The target, a winged helix-turn-helix transcriptional regulator from Micrococcales: MTVVPETGECAPTTAHAISSDAAAMVAGTLKAMADPLRLRMLSAIAADPRGECCVCDLAELADVSQPTVSHHLKVLREADLLLSERRGTWVYYRIAPARRDAVTDLLSTFATAATPDAGEVNALTSS

The starting binder, a 66-residue miniprotein: SNEEYDIAEFLYDHYGLDPDSEGDKRYLEDMFKALLKDGVLTEESFEEALEAKEEVFEEMRRKKNQ

Backbone model:
């Protein structure tokens, strides 16, 4: 949080590309996310105060049948983006932390390169 | 195919279906009809899903009786 990485001309962190295995995993996760309904479902799960939803709640979001929502949950779970847990009659879904972090880490590298203040912050810190 | 079997097995587990319930077998069939209507299944894959439904219920009944 409070630590700003040291900057250098060719810093090891900027030269360290994601491994090919991690790239394949993240690409598979992103492909599973590449659907408007699945993105809305993921957004709803992430926005829930407890970070989880059941199929009934998601079906109201989508204006499609519950079996269709369940199918999309299967797609996301098979990509290891969602974890599930049966609690009595209901199955609850939450975002898998490892896949969330892997996707977020990749995207943060892209976001850092695109930030107009990244150079100024680094210059102020390193100067 | 394996895809339709995986869908049938997933729905079976997700909705907690009873392998001895003919009503639950009909319920899974109705779920496949909804998937067809919503465009998840094609006419061809719907027929495969009906076969997969029978296979899943037979397998789960067999496991229950072991």
């Amino acid at each position: 949080m409070t630590v700003v990485p040291e900057t250098g001309e060719c810093a090891p962190t900027t030269a360290h590309a994601i491994s090919s295995d991690a790239a394949a995993m993240v690409a598979g996760t992103l492909k599973a996310m590449a659907d408007p309904l699945r993105l809305r479902m993921l957004s709803a799960i992430a926005a829930d105060p407890r970070g989880e939803c059941c199929v009934c709640d998601l079906a109201e979001l989508a204006d499609v049948s519950q079996p269709t929502v369940s199918h999309h949950l299967k797609v996301l779970r098979e990509a290891d983006l969602l974890l599930s847990e049966r609690r009595g009659t209901w199955v609850y879904y939450r975002i898998a932390p490892a896949r969330r972090d892997a996707v977020t880490d990749l995207l943060s590298t892209f976001a850092t390169a695109a930030t107009p203040d990244a150079g100024e912050v680094n210059a102020l810190t390193s100067s | 195919s394996n895809e339709e079997y995986d869908i049938a097995e997933f729905l079976y587990d997700h909705y907690g279906l009873d392998p001895d319930s003919e009503g639950d077998k009909r319920y899974l069939e109705d779920m496949f009809k909804a998937l067809l209507k919503d465009g998840v299944l094609t006419e061809e894959s719907f027929e495969e899903a009906l076969e997969a439904k029978e296979e899943v219920f037979e397998e789960m009944r067999r496991k229950k009786n072991q």

The site centers on a helical stretch of the target that presents Q66, P67, T68, S70, H71, L73, K74 and R77. S65 sits in the loop leading into it, and neighboring strands contribute R86, W90, V91 and Y93. The binder's first helix lies against S70 and K74 and reaches the strands, while its second helix and the following loop cover P67, T68 and H71.

Every structure and every change in binding described here comes from computation, not experiment. Each mutant is built on the reference, the best design so far, and compared with it.

We begin with V40I, in the binder loop where valine rests against the target's H71. The calculation favors it, and it becomes the reference. Isoleucine keeps H71 and also reaches T68, so its extra carbon probably fills a little spare room between them.

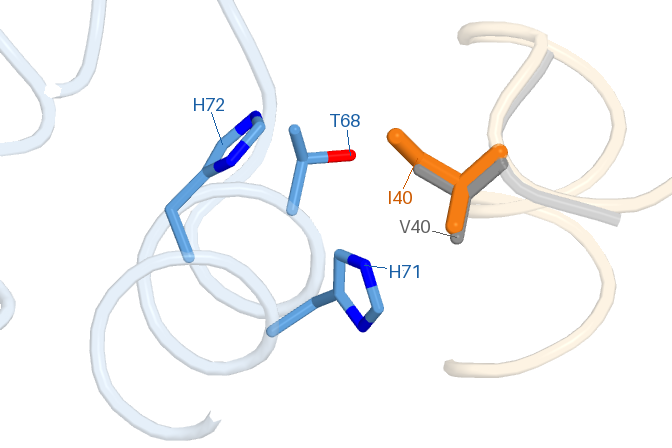
V40I beside target T68, H71 and H72, with the old side chain in gray, the new one in orange and target residues in blue. The close-ups each come from a single predicted structure, whose polar contacts are dashed; some don't hold up in repeat predictions, and the text doesn't count them.

The next mutant pairs D6E with L35W. In the binder's first helix, D6 only grazes the target's K74; in the second, L35 sits against P67 and T68. The pair is strongly disfavored, with no reliable bound structure emerging. Tryptophan may be too bulky for the leucine's place, though this mutant alone cannot assign blame.

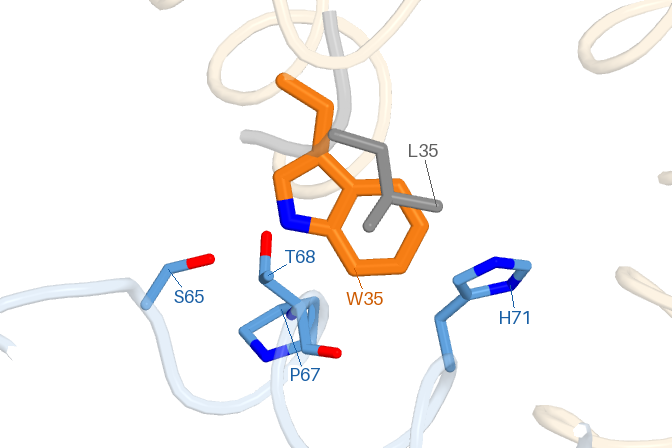
L35W overlaid on the earlier design's pose, with target S65, P67, T68 and H71.

F10W enlarges a ring in the first helix that lies against the target's S70, K74 and R77. The calculation disfavors it. Tryptophan keeps K74 and R77, adds L73, and hydrogen bonds to the side chain and backbone of S70. The contacts don't explain the decline, a reminder that a busier interface need not be a better one.

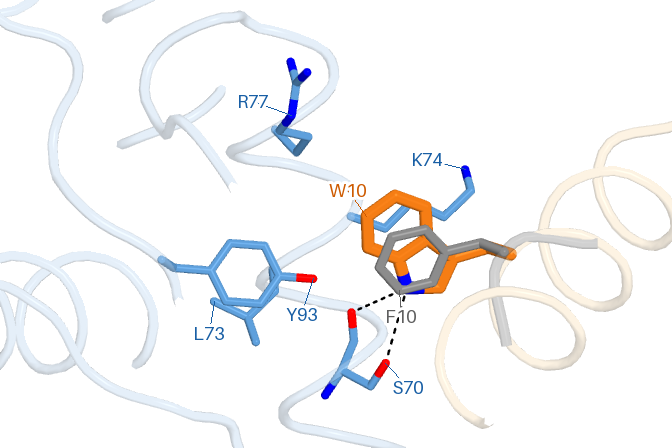
F10W among target S70, L73, K74, R77 and Y93.

One position along, L11F replaces a leucine that barely reaches the target's P67 and S70. This mutant is favored and takes over as the reference. The ring settles against P67, S70 and H71, apparently closing a gap that leucine left open. Proline's nonpolar ring is a common partner for aromatic side chains.

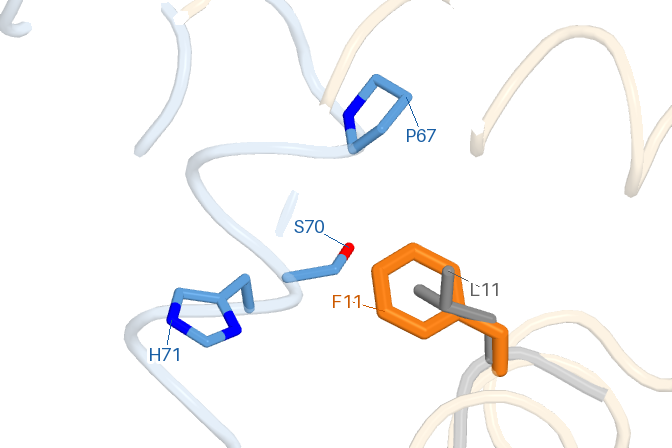
L11F with target P67, S70 and H71.

F10M trades the ring that meets the target's S70, K74 and R77 for a flexible chain. It is heavily disfavored, and the complex can no longer be modelled with confidence. Greasiness alone seems insufficient: a flat ring can lie along the carbon stems of lysine and arginine, which methionine may imitate poorly.

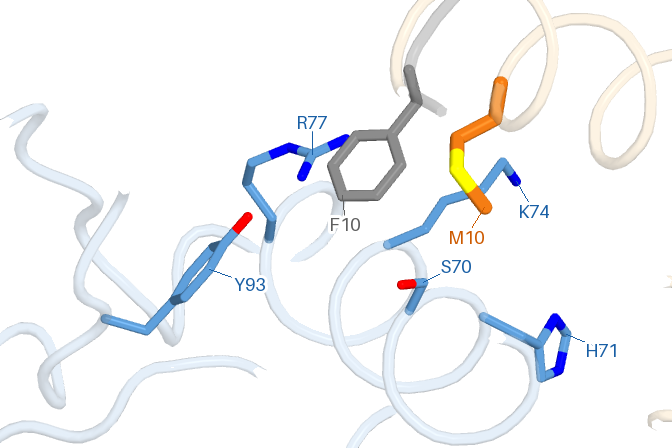
F10M with target S70, H71, K74, R77 and Y93.

I7W changes a first-helix residue that leans on the target's K74. The calculation disfavors it sharply and finds no convincing placement for the binder. Such a large ring may crowd the target helix or disturb the binder's own packing.

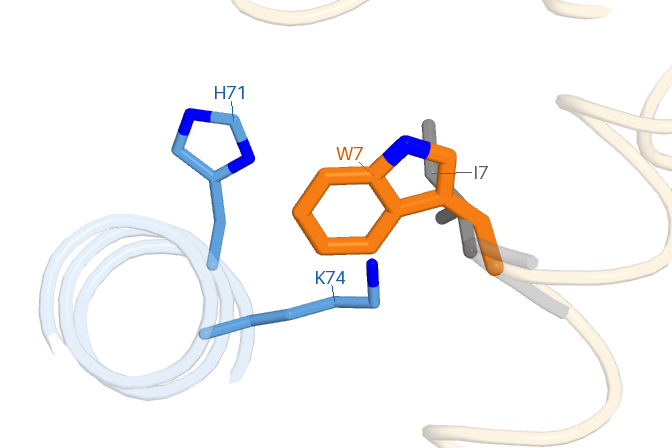
I7W near target H71 and K74.

In the second helix, M31R replaces a methionine that touches the target's P67. The mutant is strongly disfavored and has no dependable pose. Proline offers nothing to balance a charge, so arginine is probably ill suited to this nonpolar contact.

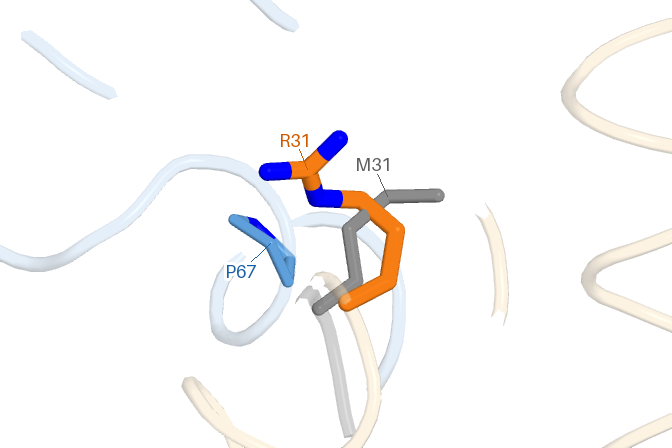
M31R beside target P67.

H14E and G16D arrive together, at the end of the first helix and in the loop beyond. H14 hydrogen bonds to the target's S70 and Y93, rests on Y93, and makes a backbone hydrogen bond to R86; G16 hardly meets R86. The calculation favors the pair, and both join V40I and L11F in the reference.

E14 gives up the S70 bond but keeps the links to Y93 and R86 and packs against V91. D16 now lies against R86, and the binder's Y15 gains a hydrogen bond to Q66. Negative charge near an arginine is a plausible benefit, but neither substitution can be credited alone.

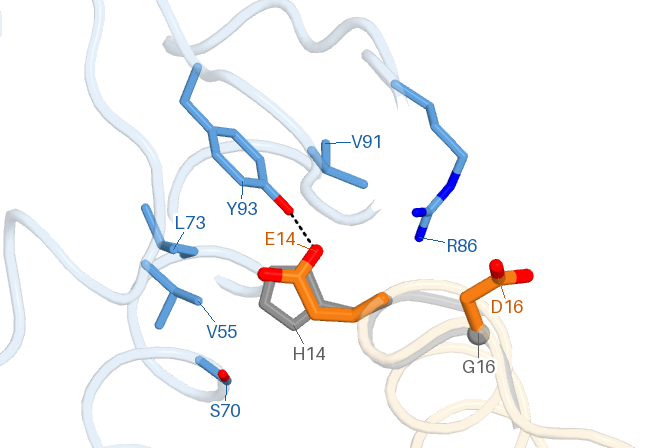
H14E and G16D with target V55, S70, L73, R86, V91 and Y93.

E14R reverses the charge of the residue now contacting the target's R86, V91 and Y93. It is disfavored by a wide margin. The new arginine sits close to R86, and repulsion probably unsettles the helix. The binder's D38 picks up V64, but F10 loses R77, D13 loses its backbone bond to R86, and Y15 loses its bond to Q66.

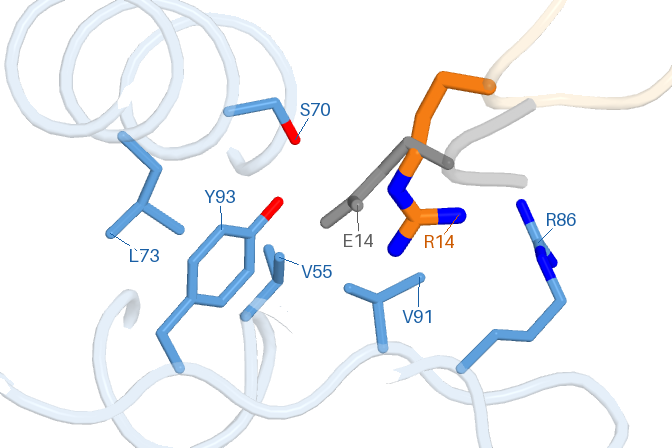
E14R with target V55, S70, L73, R86, V91 and Y93.

F10D puts an acid in place of the ring against the target's S70, K74 and R77. The calculation strongly disfavors it, leaving the binding mode uncertain. Aspartate might seem a natural partner for lysine and arginine, but any attraction apparently fails to repay the lost packing.

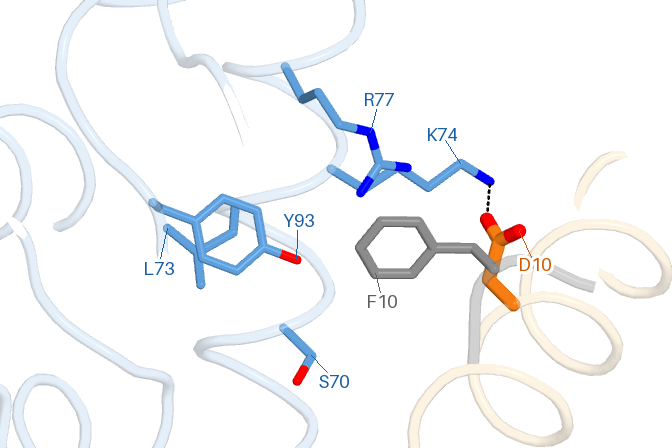
F10D among target S70, L73, K74, R77 and Y93.

I7V and F11N shrink two first-helix residues. In the current reference, I7 only brushes the target's K74, while F11 rests on P67 and S70. This mutant is heavily disfavored and yields no trustworthy complex. Losing the ring is the likelier cause, given its earlier benefit, although I7V is not tested separately.

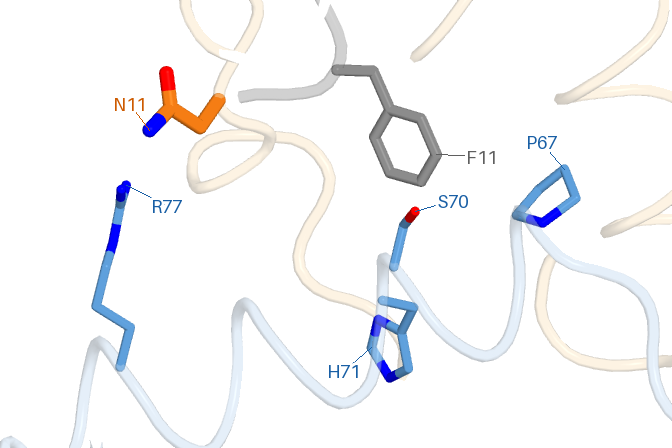
F11N overlaid on the earlier design's pose, with target P67, S70, H71 and R77.

F10Q offers a neutral, polar side chain where phenylalanine meets the target's S70, K74 and R77. It too is strongly disfavored, without a credible pose. Since glutamine carries no charge, the aspartate's trouble probably also lay in the missing ring.

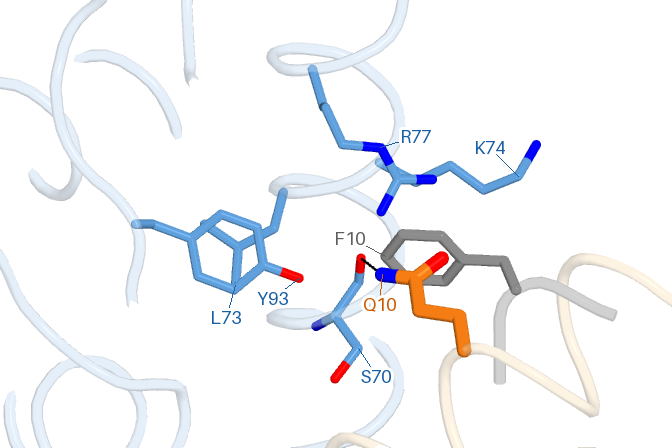
F10Q with target S70, L73, K74, R77 and Y93.

M31I keeps the residue over the target's P67 nonpolar but branches it. The calculation disfavors this by a large margin. Isoleucine still touches P67 and the binder's D38 gains V64, yet F10 loses R77, and D13 and E14 lose their backbone bonds to R86. The stiffer side chain may shift how the whole binder sits.

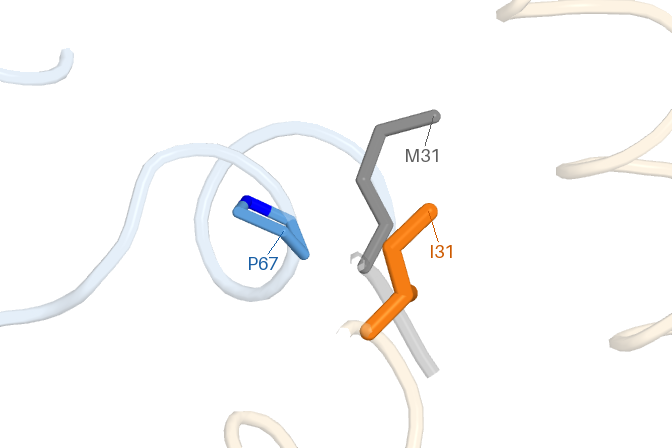
M31I beside target P67.

Next comes F10I with E14Y, changing both the ring against the target's S70, K74 and R77 and the acid at R86, V91 and Y93. The combination is sharply disfavored, and no reliable complex forms in the model. Either substitution could be responsible, since one removes a ring and the other a negative charge near R86.

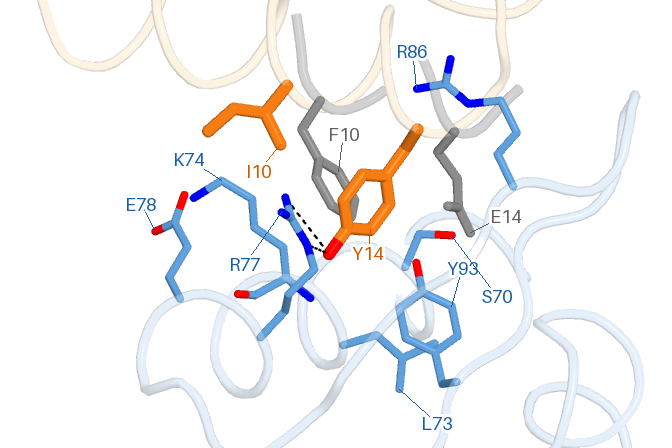
E14Y and F10I with target S70, L73, K74, R77, E78, R86 and Y93.

Y15F removes just a hydroxyl from a first-helix tyrosine that hydrogen bonds to the target's Q66 and S70 and packs against S70 and W90. The calculation strongly disfavors it. Phenylalanine touches Q66 and S70 but cannot make those bonds. Elsewhere, E14 loses V91, L35 loses T68, and D38 loses its bond to the S65 backbone, suggesting that the hydroxyl helps position both helices.

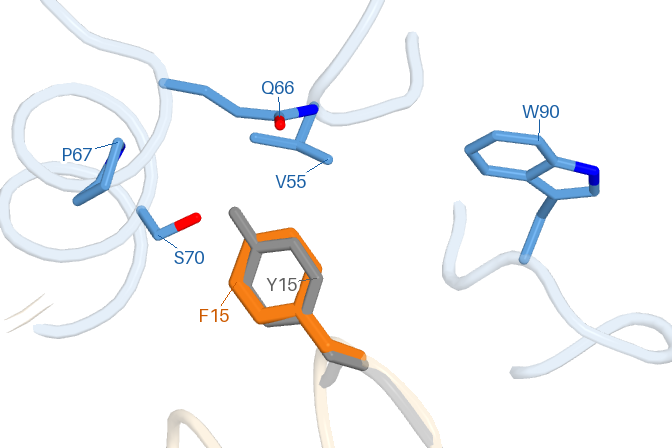
Y15F with target V55, Q66, P67, S70 and W90.

Another mutant combines Y15F with L35D, altering the tyrosine bonded to the target's Q66 and S70 and the leucine on P67 and T68. It is heavily disfavored, and its pose is unreliable. A charge in the leucine's nonpolar spot may add to the damage, but Y15F is already costly alone.

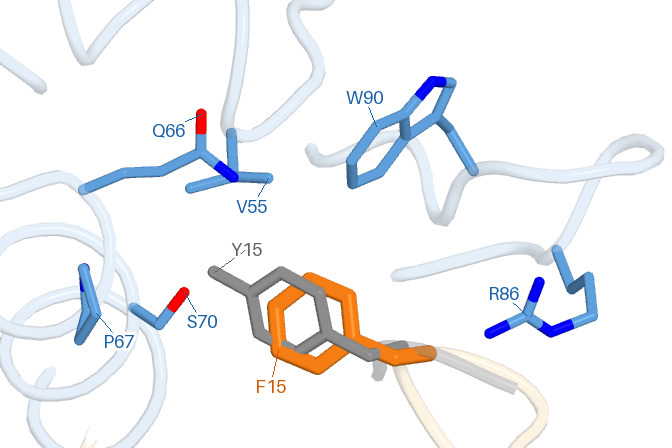
Y15F overlaid on the earlier design's pose, with target V55, Q66, P67, S70, R86 and W90.

D6E now appears by itself, lengthening the acid that grazes the target's K74. The calculation is essentially indifferent, and the reference keeps D6. Glutamate comes near the target's E78, a like charge, at no evident cost. This points to L35W as the problem in the earlier pairing, though the reference has changed since.

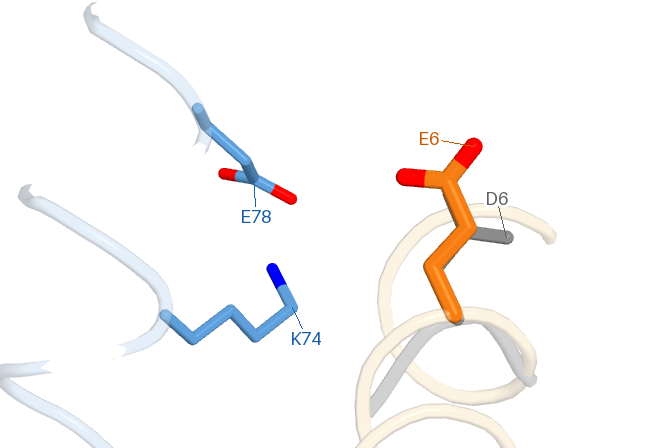
D6E near target K74 and E78.

F10L and I40K replace the ring on the target's S70, K74 and R77 and the isoleucine on T68 and H71. The pair is strongly disfavored, with no convincing bound arrangement. Leucine lacks a flat face and lysine brings charge to a packing position, so either may contribute.

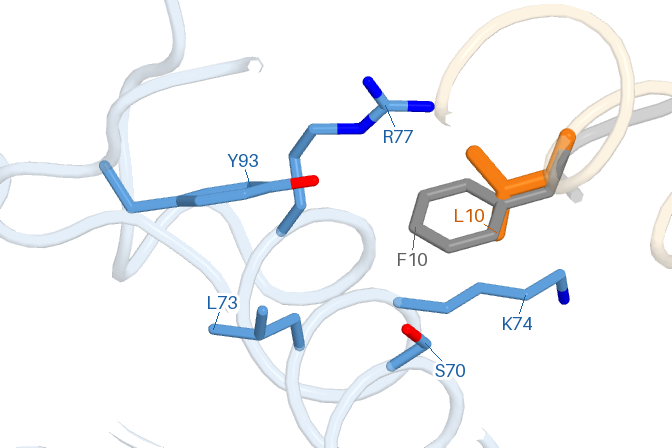
F10L overlaid on the earlier design's pose, with target S70, L73, K74, R77 and Y93.

M31F puts a ring where methionine meets the target's P67. The calculation disfavors it by a wide margin. Phenylalanine still touches P67, so the contacts offer no explanation. With arginine and isoleucine also faring badly, this position may need a chain that is at once nonpolar, slender and flexible.

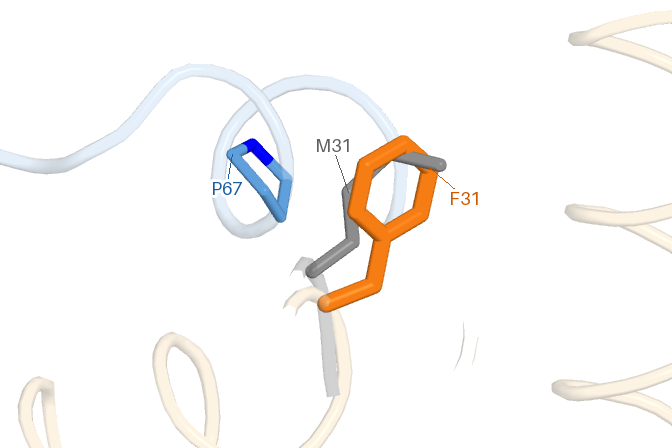
M31F beside target P67.

The best design overall carries L11F, H14E, G16D and V40I. The calculation favors it greatly over the start and models its interface with confidence.

Its sequence: SNEEYDIAEFFYDEYDLDPDSEGDKRYLEDMFKALLKDGILTEESFEEALEAKEEVFEEMRRKKNQ

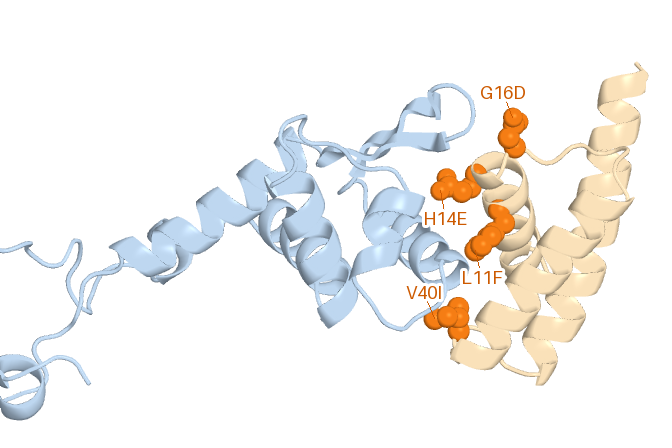
The final complex, with the target in pale blue, the binder in pale orange and side chains that differ from the start as orange spheres.

Against this target, the predictions favor a first helix with three aromatic residues: F10 against the target's S70, K74 and R77, F11 against P67 and S70, and Y15 with its hydroxyl bonded to Q66 and S70. Toward the strands, they favor the acidic pair E14 and D16 near R86, with E14 also engaging V91 and Y93.

Around the target's P67, T68 and H71, the favored design uses fitted nonpolar side chains: methionine at 31, leucine at 35 and isoleucine at 40. The binder's A34 touches P67, D38 hydrogen bonds to S65 and T68, and D13 makes a backbone bond to R86, though none of these was varied. Position 6 accepts either acid.

The predictions argue against replacing F10, removing the Y15 hydroxyl, or putting a positive charge at 14. They also discourage charged, branched or aromatic replacements for M31, and tryptophan at 7 and probably 35. Added bulk is favored at 11 and 40, where a modestly larger side chain reaches target surface that its predecessor left largely untouched.